# Side-chain replacements in a nanobody against a DUF982 protein

A glutamate projects from a helix of the target, a DUF982 domain-containing protein from Brucellaceae, placing a negative charge beside a patch of leucines. The starting nanobody (VHH) meets it with a lysine and an arginine.

Target sequence: MNSAGLLRLEDSSMAWGKPVDVQLYGTGKYLIVTTTERAAESLLYEWPENSRGQEYQGALQACLADLEGLPNTARSSFIKAAKASCLTIRKSLQ

Starting binder: EVQLVESGGGVVQPGGSLRLSCAASGFTDDYDLMKWYRQAAGIERELIASIYPFGDSKYVDSVKGRFTISRDNSENTMYLQMNSLRAEDTGLYYCARRTYSSLRYSGSSLKRFDYWGQGTLVTVSS

Predicted structure:
């Protein structure tokens, strides 16, 4: 038997004060990350498969902890994962 | 199609041990958060342990040091090892799984879905 819980309407919560601009889509093509939800989505669905080592795993765990309302290091862990994956981080344009 | 089935509950004396299992089927190899809850008669279901996709675990204070959550991704099964059981541990134990998916690939918000098993009964009495 299967039962699913009710979806929450606050899917865009956990805003970051400073965006992280990461070159995820090729040269010159940046993802601008302003929330933990967007960071988690990029880790789950968009991250290079060959770059899913220890720093990636830590970033995903920190993002999930943030979405559960627990103490976490989501933004800084995401930056570490991007660097470990050799993805360029630029100064935010916004 | 997706299913969580708990097993391993039973009657045990104080100080005893039980190992609960939660077998999952129909789920893909997702990065899911898995949890154990318990519910004593007449009170709200309480979260007691969580395990993250890569093995990190969290516990409420009342079970720390006595209960251990673990997962076996190759068997798609989560476990709860319960040691030093007490009468107040009596209750219906549920496994739960939170999955994350995007409704639209580009620019969409991430949605969270909770799935529950039917529960397995643990009775601690002399």
């Amino acid at each position: 038997m299967n039962s699913a819980g009710l979806l929450r309407l606050e899917d865009s919560s956990m805003a970051w004060g400073k965006p992280v601009d990461v070159q995820l889509y090729g040269t010159g093509k940046y993802l601008i990350v302003t929330t933990t939800e967007r960071a988690a989505e990029s880790l789950l669905y968009e991250w290079p498969e060959n770059s899913r080592g220890q720093e990636y795993q830590g970033a995903l765990q920190a993002c999930l902890a943030d979405l559960e309302g627990l103490p976490n290091t989501a933004r800084s862990s995401f930056i570490k994962a991007a660097k470990a994956s050799c993805l360029t981080i630029r100064k935010s344009l916004q | 199609e997706v299913q969580l089935v708990e097993s391993g509950g039973g009657v045990v004396q104080p100080g005893g041990s039980l190992r609960l299992s939660c077998a999952a089927s129909g789920f893909t190899d997702d990065y899911d958060l898995m949890k154990w809850y318990r519910q004593a008669a007449g009170i709200e279901r309480e979260l007691i342990a969580s395990i993250y996709p890569f093995g990190d675990s969290k516990y409420v204070d009342s079970v720390k040091g006595r209960f251990t959550i673990s997962r076996d991704n190759s068997e798609n099964t989560m476990y709860l090892q319960m040691n030093s059981l007490r009468a107040e541990d009596t209750g219906l134990y549920y496994c739960a799984r939170r999955t994350y998916s995007s409704l639209r690939y580009s620019g969409s918000s991430l949605k969270r879905f909770d799935y529950w098993g039917q529960g397995t009964l643990v009775t601690v009495s002399s």

All structures here, and all verdicts on whether binding rises, falls or holds, come from computation rather than measurement. Each mutant makes one replacement in the running best binder and is compared with it. Residues are numbered sequentially along each chain, not by an antibody scheme.

## 1. Position 100

What does leucine in place of Tyr100 do in CDR3?

Computed binding goes down, and the starting design remains the running best. The tyrosine rests against target Leu64 and Leu67 and hydrogen-bonds to Glu68, while its backbone bonds to target Tyr45. The mutant cannot be placed reliably on the target. Leucine is hydrophobic too, but probably misses the ring's reach and the hydroxyl.

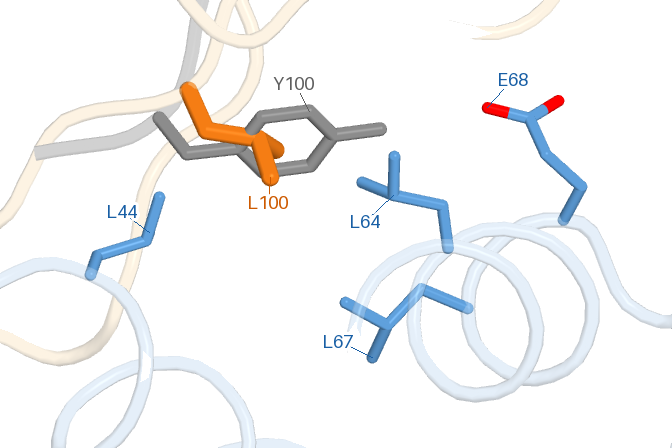
Leucine (orange) in place of Tyr100 (gray), with target Leu44, Leu64, Leu67 and Glu68 in blue. The close-ups each come from a single predicted structure, whose polar contacts are dashed; the text follows the consensus of the predictions, so the two can differ.

## 2. Position 109

How does glycine in place of Ser109 fare in CDR3?

The modelled interaction gets stronger, and Gly109 joins the running best. Serine only grazes target Glu37; glycine grazes Glu37 and Glu41. Nearby, new hydrogen bonds link binder Ser106 to target Glu46, and the backbones of binder Gly107 and Leu110 to target Glu41 and Glu37, respectively. Glycine's flexibility may let the loop settle, although binder Arg98 loses its packing against target Glu68.

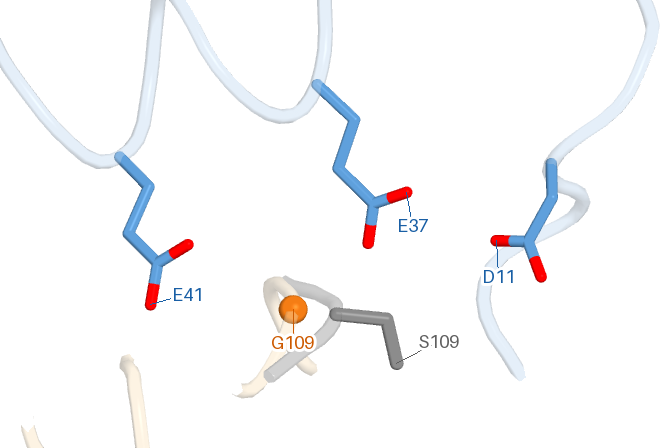
Glycine in place of Ser109, with target Asp11, Glu37 and Glu41.

## 3. Position 110

What follows from tyrosine in place of Leu110 in CDR3?

Computed binding drops sharply, so leucine stays. It nestles among target Glu37, Ala40, Glu41 and Leu44, with its backbone bonded to Glu37. The mutant yields no dependable model of the complex, plausibly because a long, rigid ring cannot fit so close to the helix.

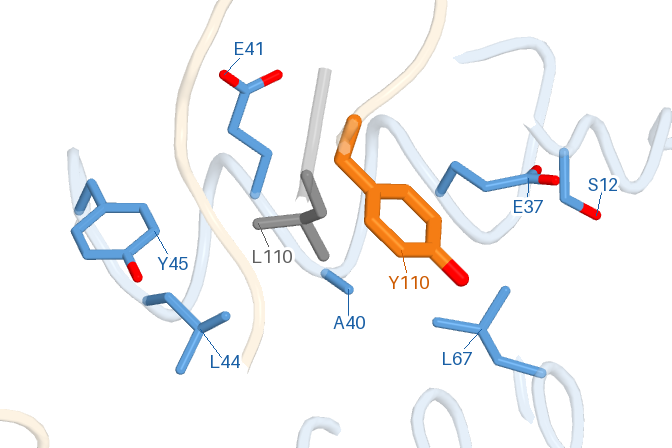
Tyrosine in place of Leu110, with target residues including Glu37, Ala40, Glu41 and Leu44.

## 4. Position 112

What happens with asparagine in place of Arg112 in CDR3?

The modelled interaction gets weaker, and arginine is kept. Arginine lies against target Leu9, whereas the shorter asparagine finds no lasting partner. The hydrogen bonds from binder Ser106 and Gly107 also disappear, suggesting that the long side chain helps position the loop.

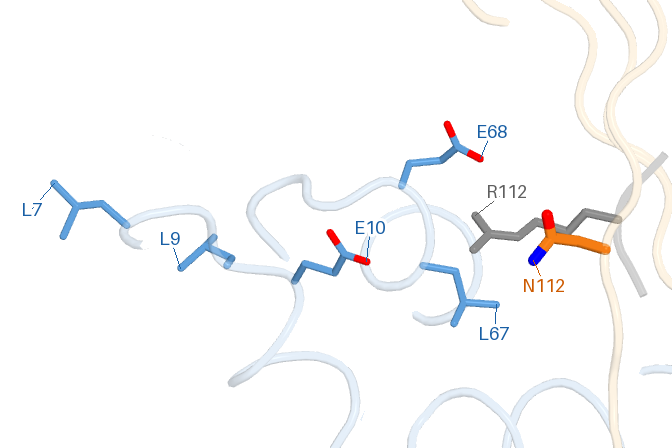
Asparagine in place of Arg112, with target residues including Leu7, Leu9 and Glu10.

## 5. Position 29

How does phenylalanine in place of Asp29 fare in CDR1?

Computed binding goes up, and Phe29 is carried forward. Neither residue touches the target consistently, so direct contacts do not explain the gain. Elsewhere, binder Arg98 and Tyr100 gain packing against target Glu68 and Leu67, respectively. Binder Tyr100 loses its backbone bond to target Tyr45, and binder Ser102 its packing against target Glu41. The effect may be indirect.

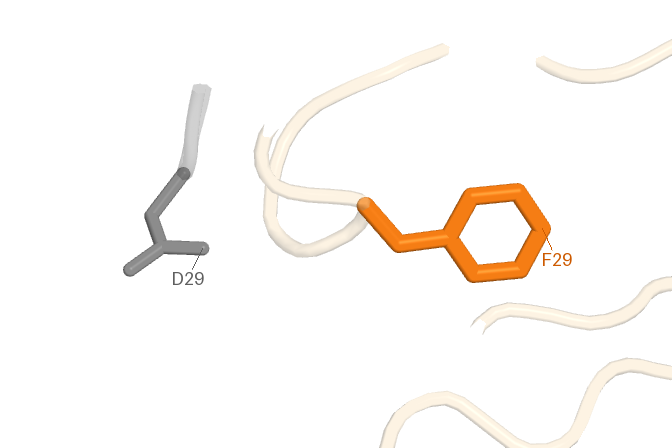
Phenylalanine in place of Asp29, with the old binder laid onto the new pose and no target residue close enough to draw.

## 6. Position 33

What does tryptophan in place of Leu33 do in CDR1?

The modelled interaction becomes much weaker, so leucine remains. It sits against target Glu68, the salt-bridge partner of binder Lys35 and Arg98. No trustworthy bound arrangement emerges with tryptophan, whose bulk may crowd this charged cluster.

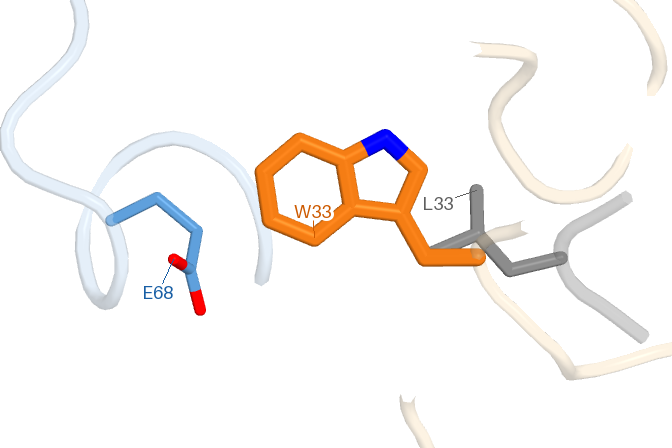
Tryptophan in place of Leu33, with target Glu68.

## 7. Position 102

What comes of tyrosine in place of Ser102 in CDR3?

Computed binding goes down, and serine is retained. Serine hydrogen-bonds to target Glu41 and, through its backbone, to Tyr45, which it also rests against. Tyrosine leans on both but bonds to neither. Binder Ser106 and Gly107 also lose their hold on target Glu46 and Glu41. A small polar residue seems to suit this close approach.

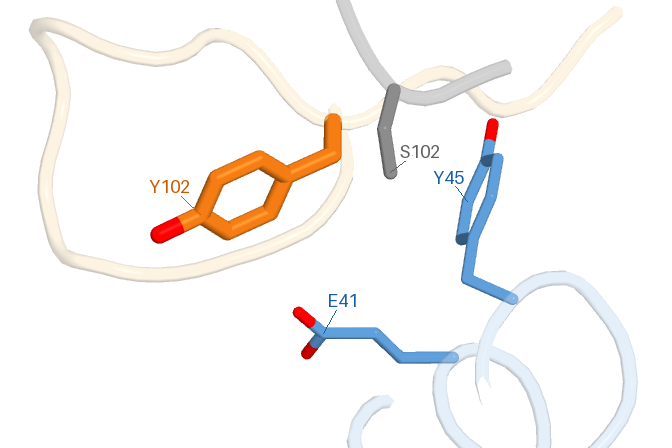
Tyrosine in place of Ser102, with target Glu41 and Tyr45.

## 8. Position 100

With Gly109 and Phe29 present, what does leucine in place of Tyr100 do?

Computed binding falls steeply, and tyrosine stays. Here too it lies on target Leu64 and Leu67 and hydrogen-bonds to Glu68, and again the mutant's placement is uncertain. Losses in both backgrounds suggest that this spot needs nonpolar packing and a polar tip together.

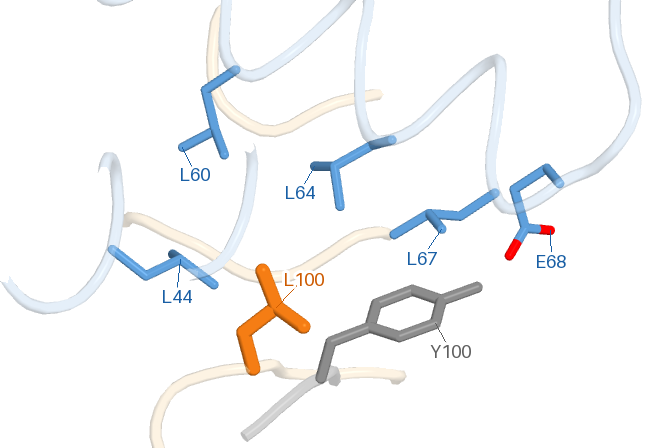
Leucine in place of Tyr100, laid onto the earlier design's pose, with target Leu44, Leu60, Leu64, Leu67 and Glu68.

## 9. Position 109

How does phenylalanine in place of Gly109 compare?

The modelled interaction weakens, so glycine is kept. In the running best, its backbone hydrogen-bonds to target Glu41; phenylalanine merely brushes Glu37 and Glu41. Binder Ser106 and Gly107 lose their links to target Glu46 and Glu41. Since glycine outperforms both serine and phenylalanine, backbone freedom probably matters more here than side-chain surface.

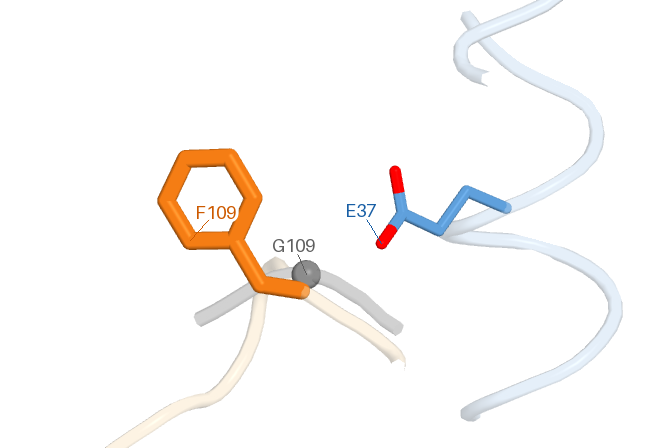
Phenylalanine in place of Gly109, with target Glu37 and the old binder laid onto the new pose.

## 10. Position 58

What happens with histidine in place of Lys58 in CDR2?

The modelled interaction gets much stronger, and His58 enters the running best. Lysine scarcely reaches target Leu70, whereas histidine packs against it. A compact, largely uncharged ring plausibly suits this loop leucine better than a flexible, charged chain. Binder Phe54 also gains packing against target Tyr56, and binder Leu110 against target Ala40.

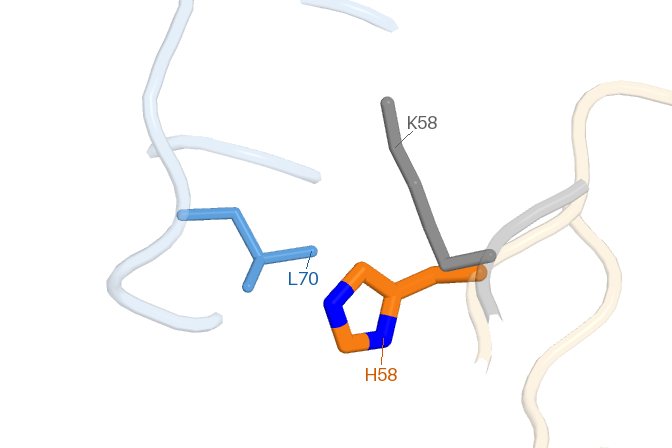
Histidine in place of Lys58, with target Leu70.

## 11. Position 98

What follows from proline in place of Arg98 in CDR3?

Computed binding goes far down, and arginine stays. It lies against target Glu68 and forms a salt bridge with it, while the mutant gives no reliable complex. Proline removes the positive charge and constrains the backbone, and either change could be responsible.

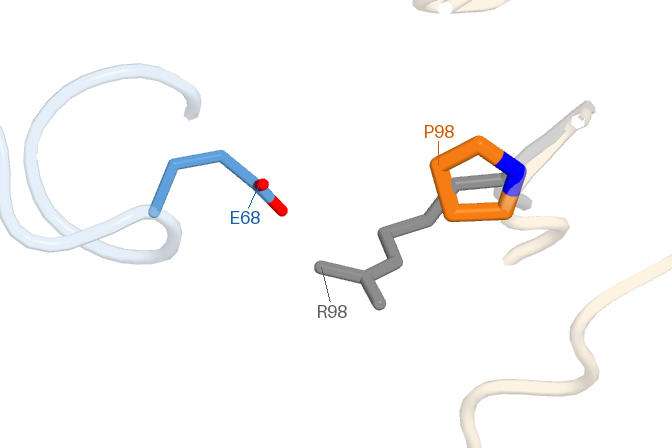
Proline in place of Arg98, laid onto the earlier design's pose, with target Glu68.

## 12. Position 108

What does threonine in place of Ser108 do in CDR3?

Computed binding is about the same, so the running best keeps serine. Serine skims target Glu41, while threonine makes a backbone hydrogen bond to it. An added bond need not bring a net gain, perhaps because it replaces bonds to water.

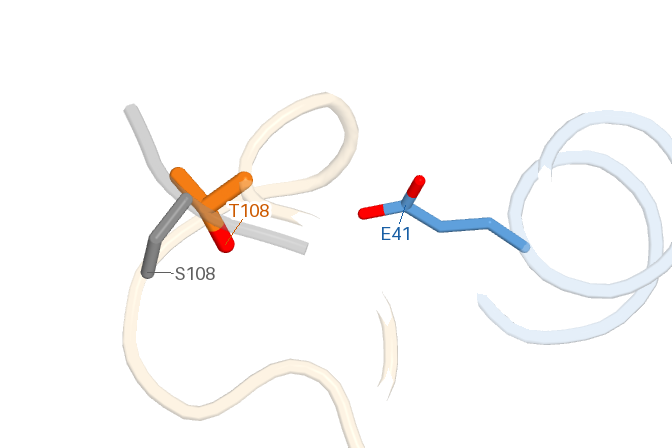
Threonine in place of Ser108, with target Glu41.

## 13. Position 31

How does leucine in place of Tyr31 fare in CDR1?

The modelled interaction holds roughly steady, and tyrosine remains. Both residues cover target Leu44 and Leu60, but only tyrosine hydrogen-bonds to target Arg52. Hydrophobic packing therefore appears to be this position's main contribution.

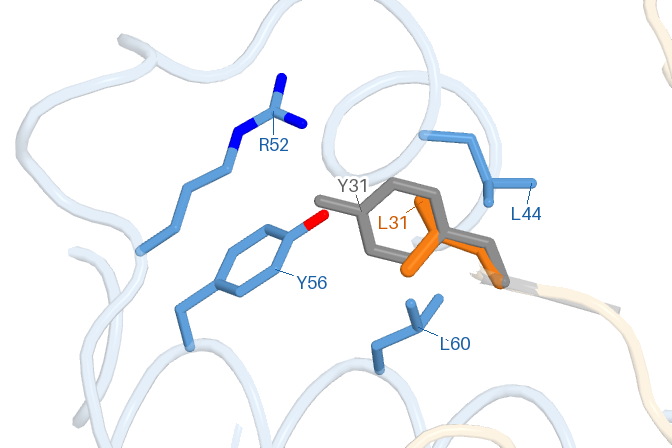
Leucine in place of Tyr31, with target Leu44, Arg52, Tyr56 and Leu60.

## 14. Position 104

What comes of valine in place of Arg104 in CDR3?

Computed binding hardly changes, and arginine is retained. It has only glancing contact with target Glu41, and valine has no persistent contact. Binder Leu110 loses its packing against target Ala40 at no evident cost. Despite the nearby glutamate, the positive charge seems to add little.

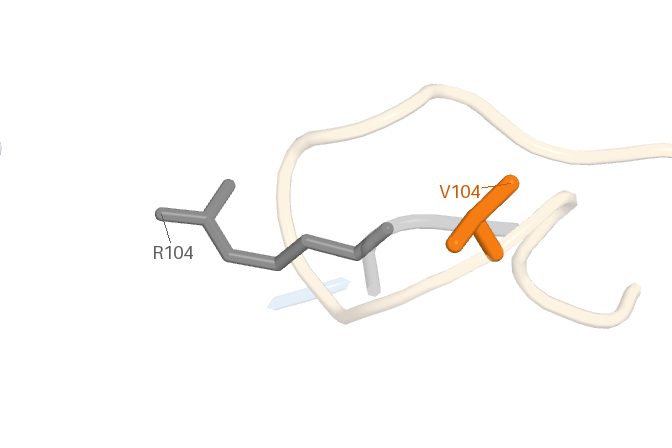
Valine in place of Arg104, with the old binder laid onto the new pose and no target residue close enough to draw.

## 15. Position 54

What happens with serine in place of Phe54 in CDR2?

The modelled interaction gets far weaker, so phenylalanine stays. Its ring spreads across target Tyr56, Gln57, Leu60 and Gln61, and its backbone hydrogen-bonds to Gln61. The mutant cannot be positioned with confidence, probably because small, polar serine leaves this broad surface uncovered.

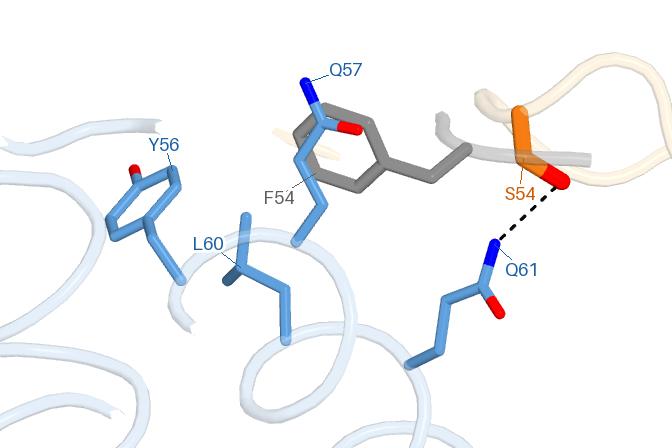
Serine in place of Phe54, with target Tyr56, Gln57, Leu60 and Gln61.

## 16. Position 104

How does tyrosine in place of Arg104 compare?

Computed binding is essentially level, and the running best is unchanged. Arginine's faint touch on target Glu41 gives way to no stable contact, and binder Leu110 again loses its packing against target Ala40. Charged, branched and aromatic residues perform alike, suggesting a peripheral position.

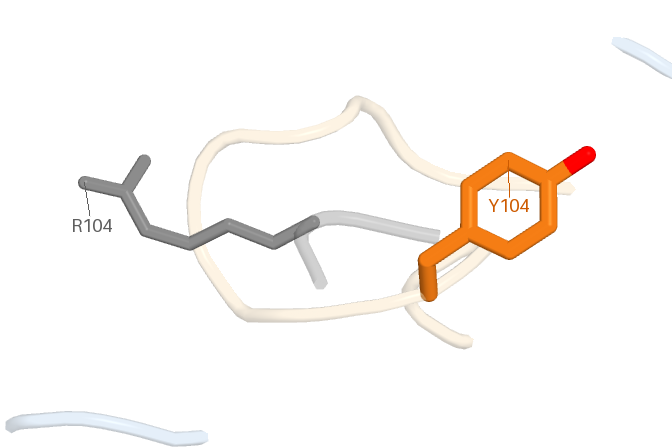
Tyrosine in place of Arg104, with the old binder laid onto the new pose and no target residue close enough to draw.

## What this target wants from a binder

The overall best is mutant 10, which combines phenylalanine in place of Asp29, histidine in place of Lys58 and glycine in place of Ser109. Its computed binding is far stronger than the starting design's, and its interface is predicted with confidence.

Final binder: EVQLVESGGGVVQPGGSLRLSCAASGFTFDYDLMKWYRQAAGIERELIASIYPFGDSHYVDSVKGRFTISRDNSENTMYLQMNSLRAEDTGLYYCARRTYSSLRYSGSGLKRFDYWGQGTLVTVSS

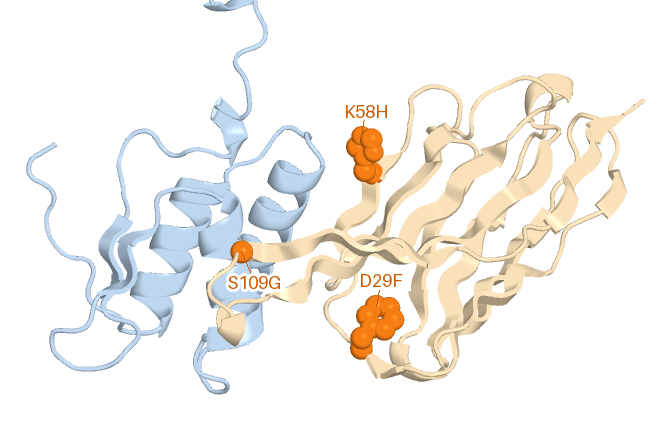
The final complex, with the target pale blue, the binder pale orange and side chains that differ from the start as orange spheres.

Around target Glu68, the predictions favor a binder with positively charged Arg98, moderately sized Leu33, and Tyr100, which combines a hydrogen bond with packing on the neighboring leucines. In CDR2, they favor aromatic Phe54 across the helix and His58 against target Leu70. Binder Lys35, Tyr52, Pro53, Gly55 and Asp56 also make contacts, but no mutant tests them.

Near target Glu37 and Glu41, the predictions favor a close-fitting CDR3, with small, polar Ser102, flexible Gly109 and aliphatic Leu110. Arginine is preferred to asparagine at binder position 112, and phenylalanine to aspartate at 29, the latter for unclear reasons. Binder position 31 accepts tyrosine or leucine, 108 serine or threonine, and 104 arginine, valine or tyrosine.

The changes to avoid, on these predictions, are bulky aromatics at binder positions 33, 102, 109 and 110, proline at 98, and removal of the rings at 54 and 100.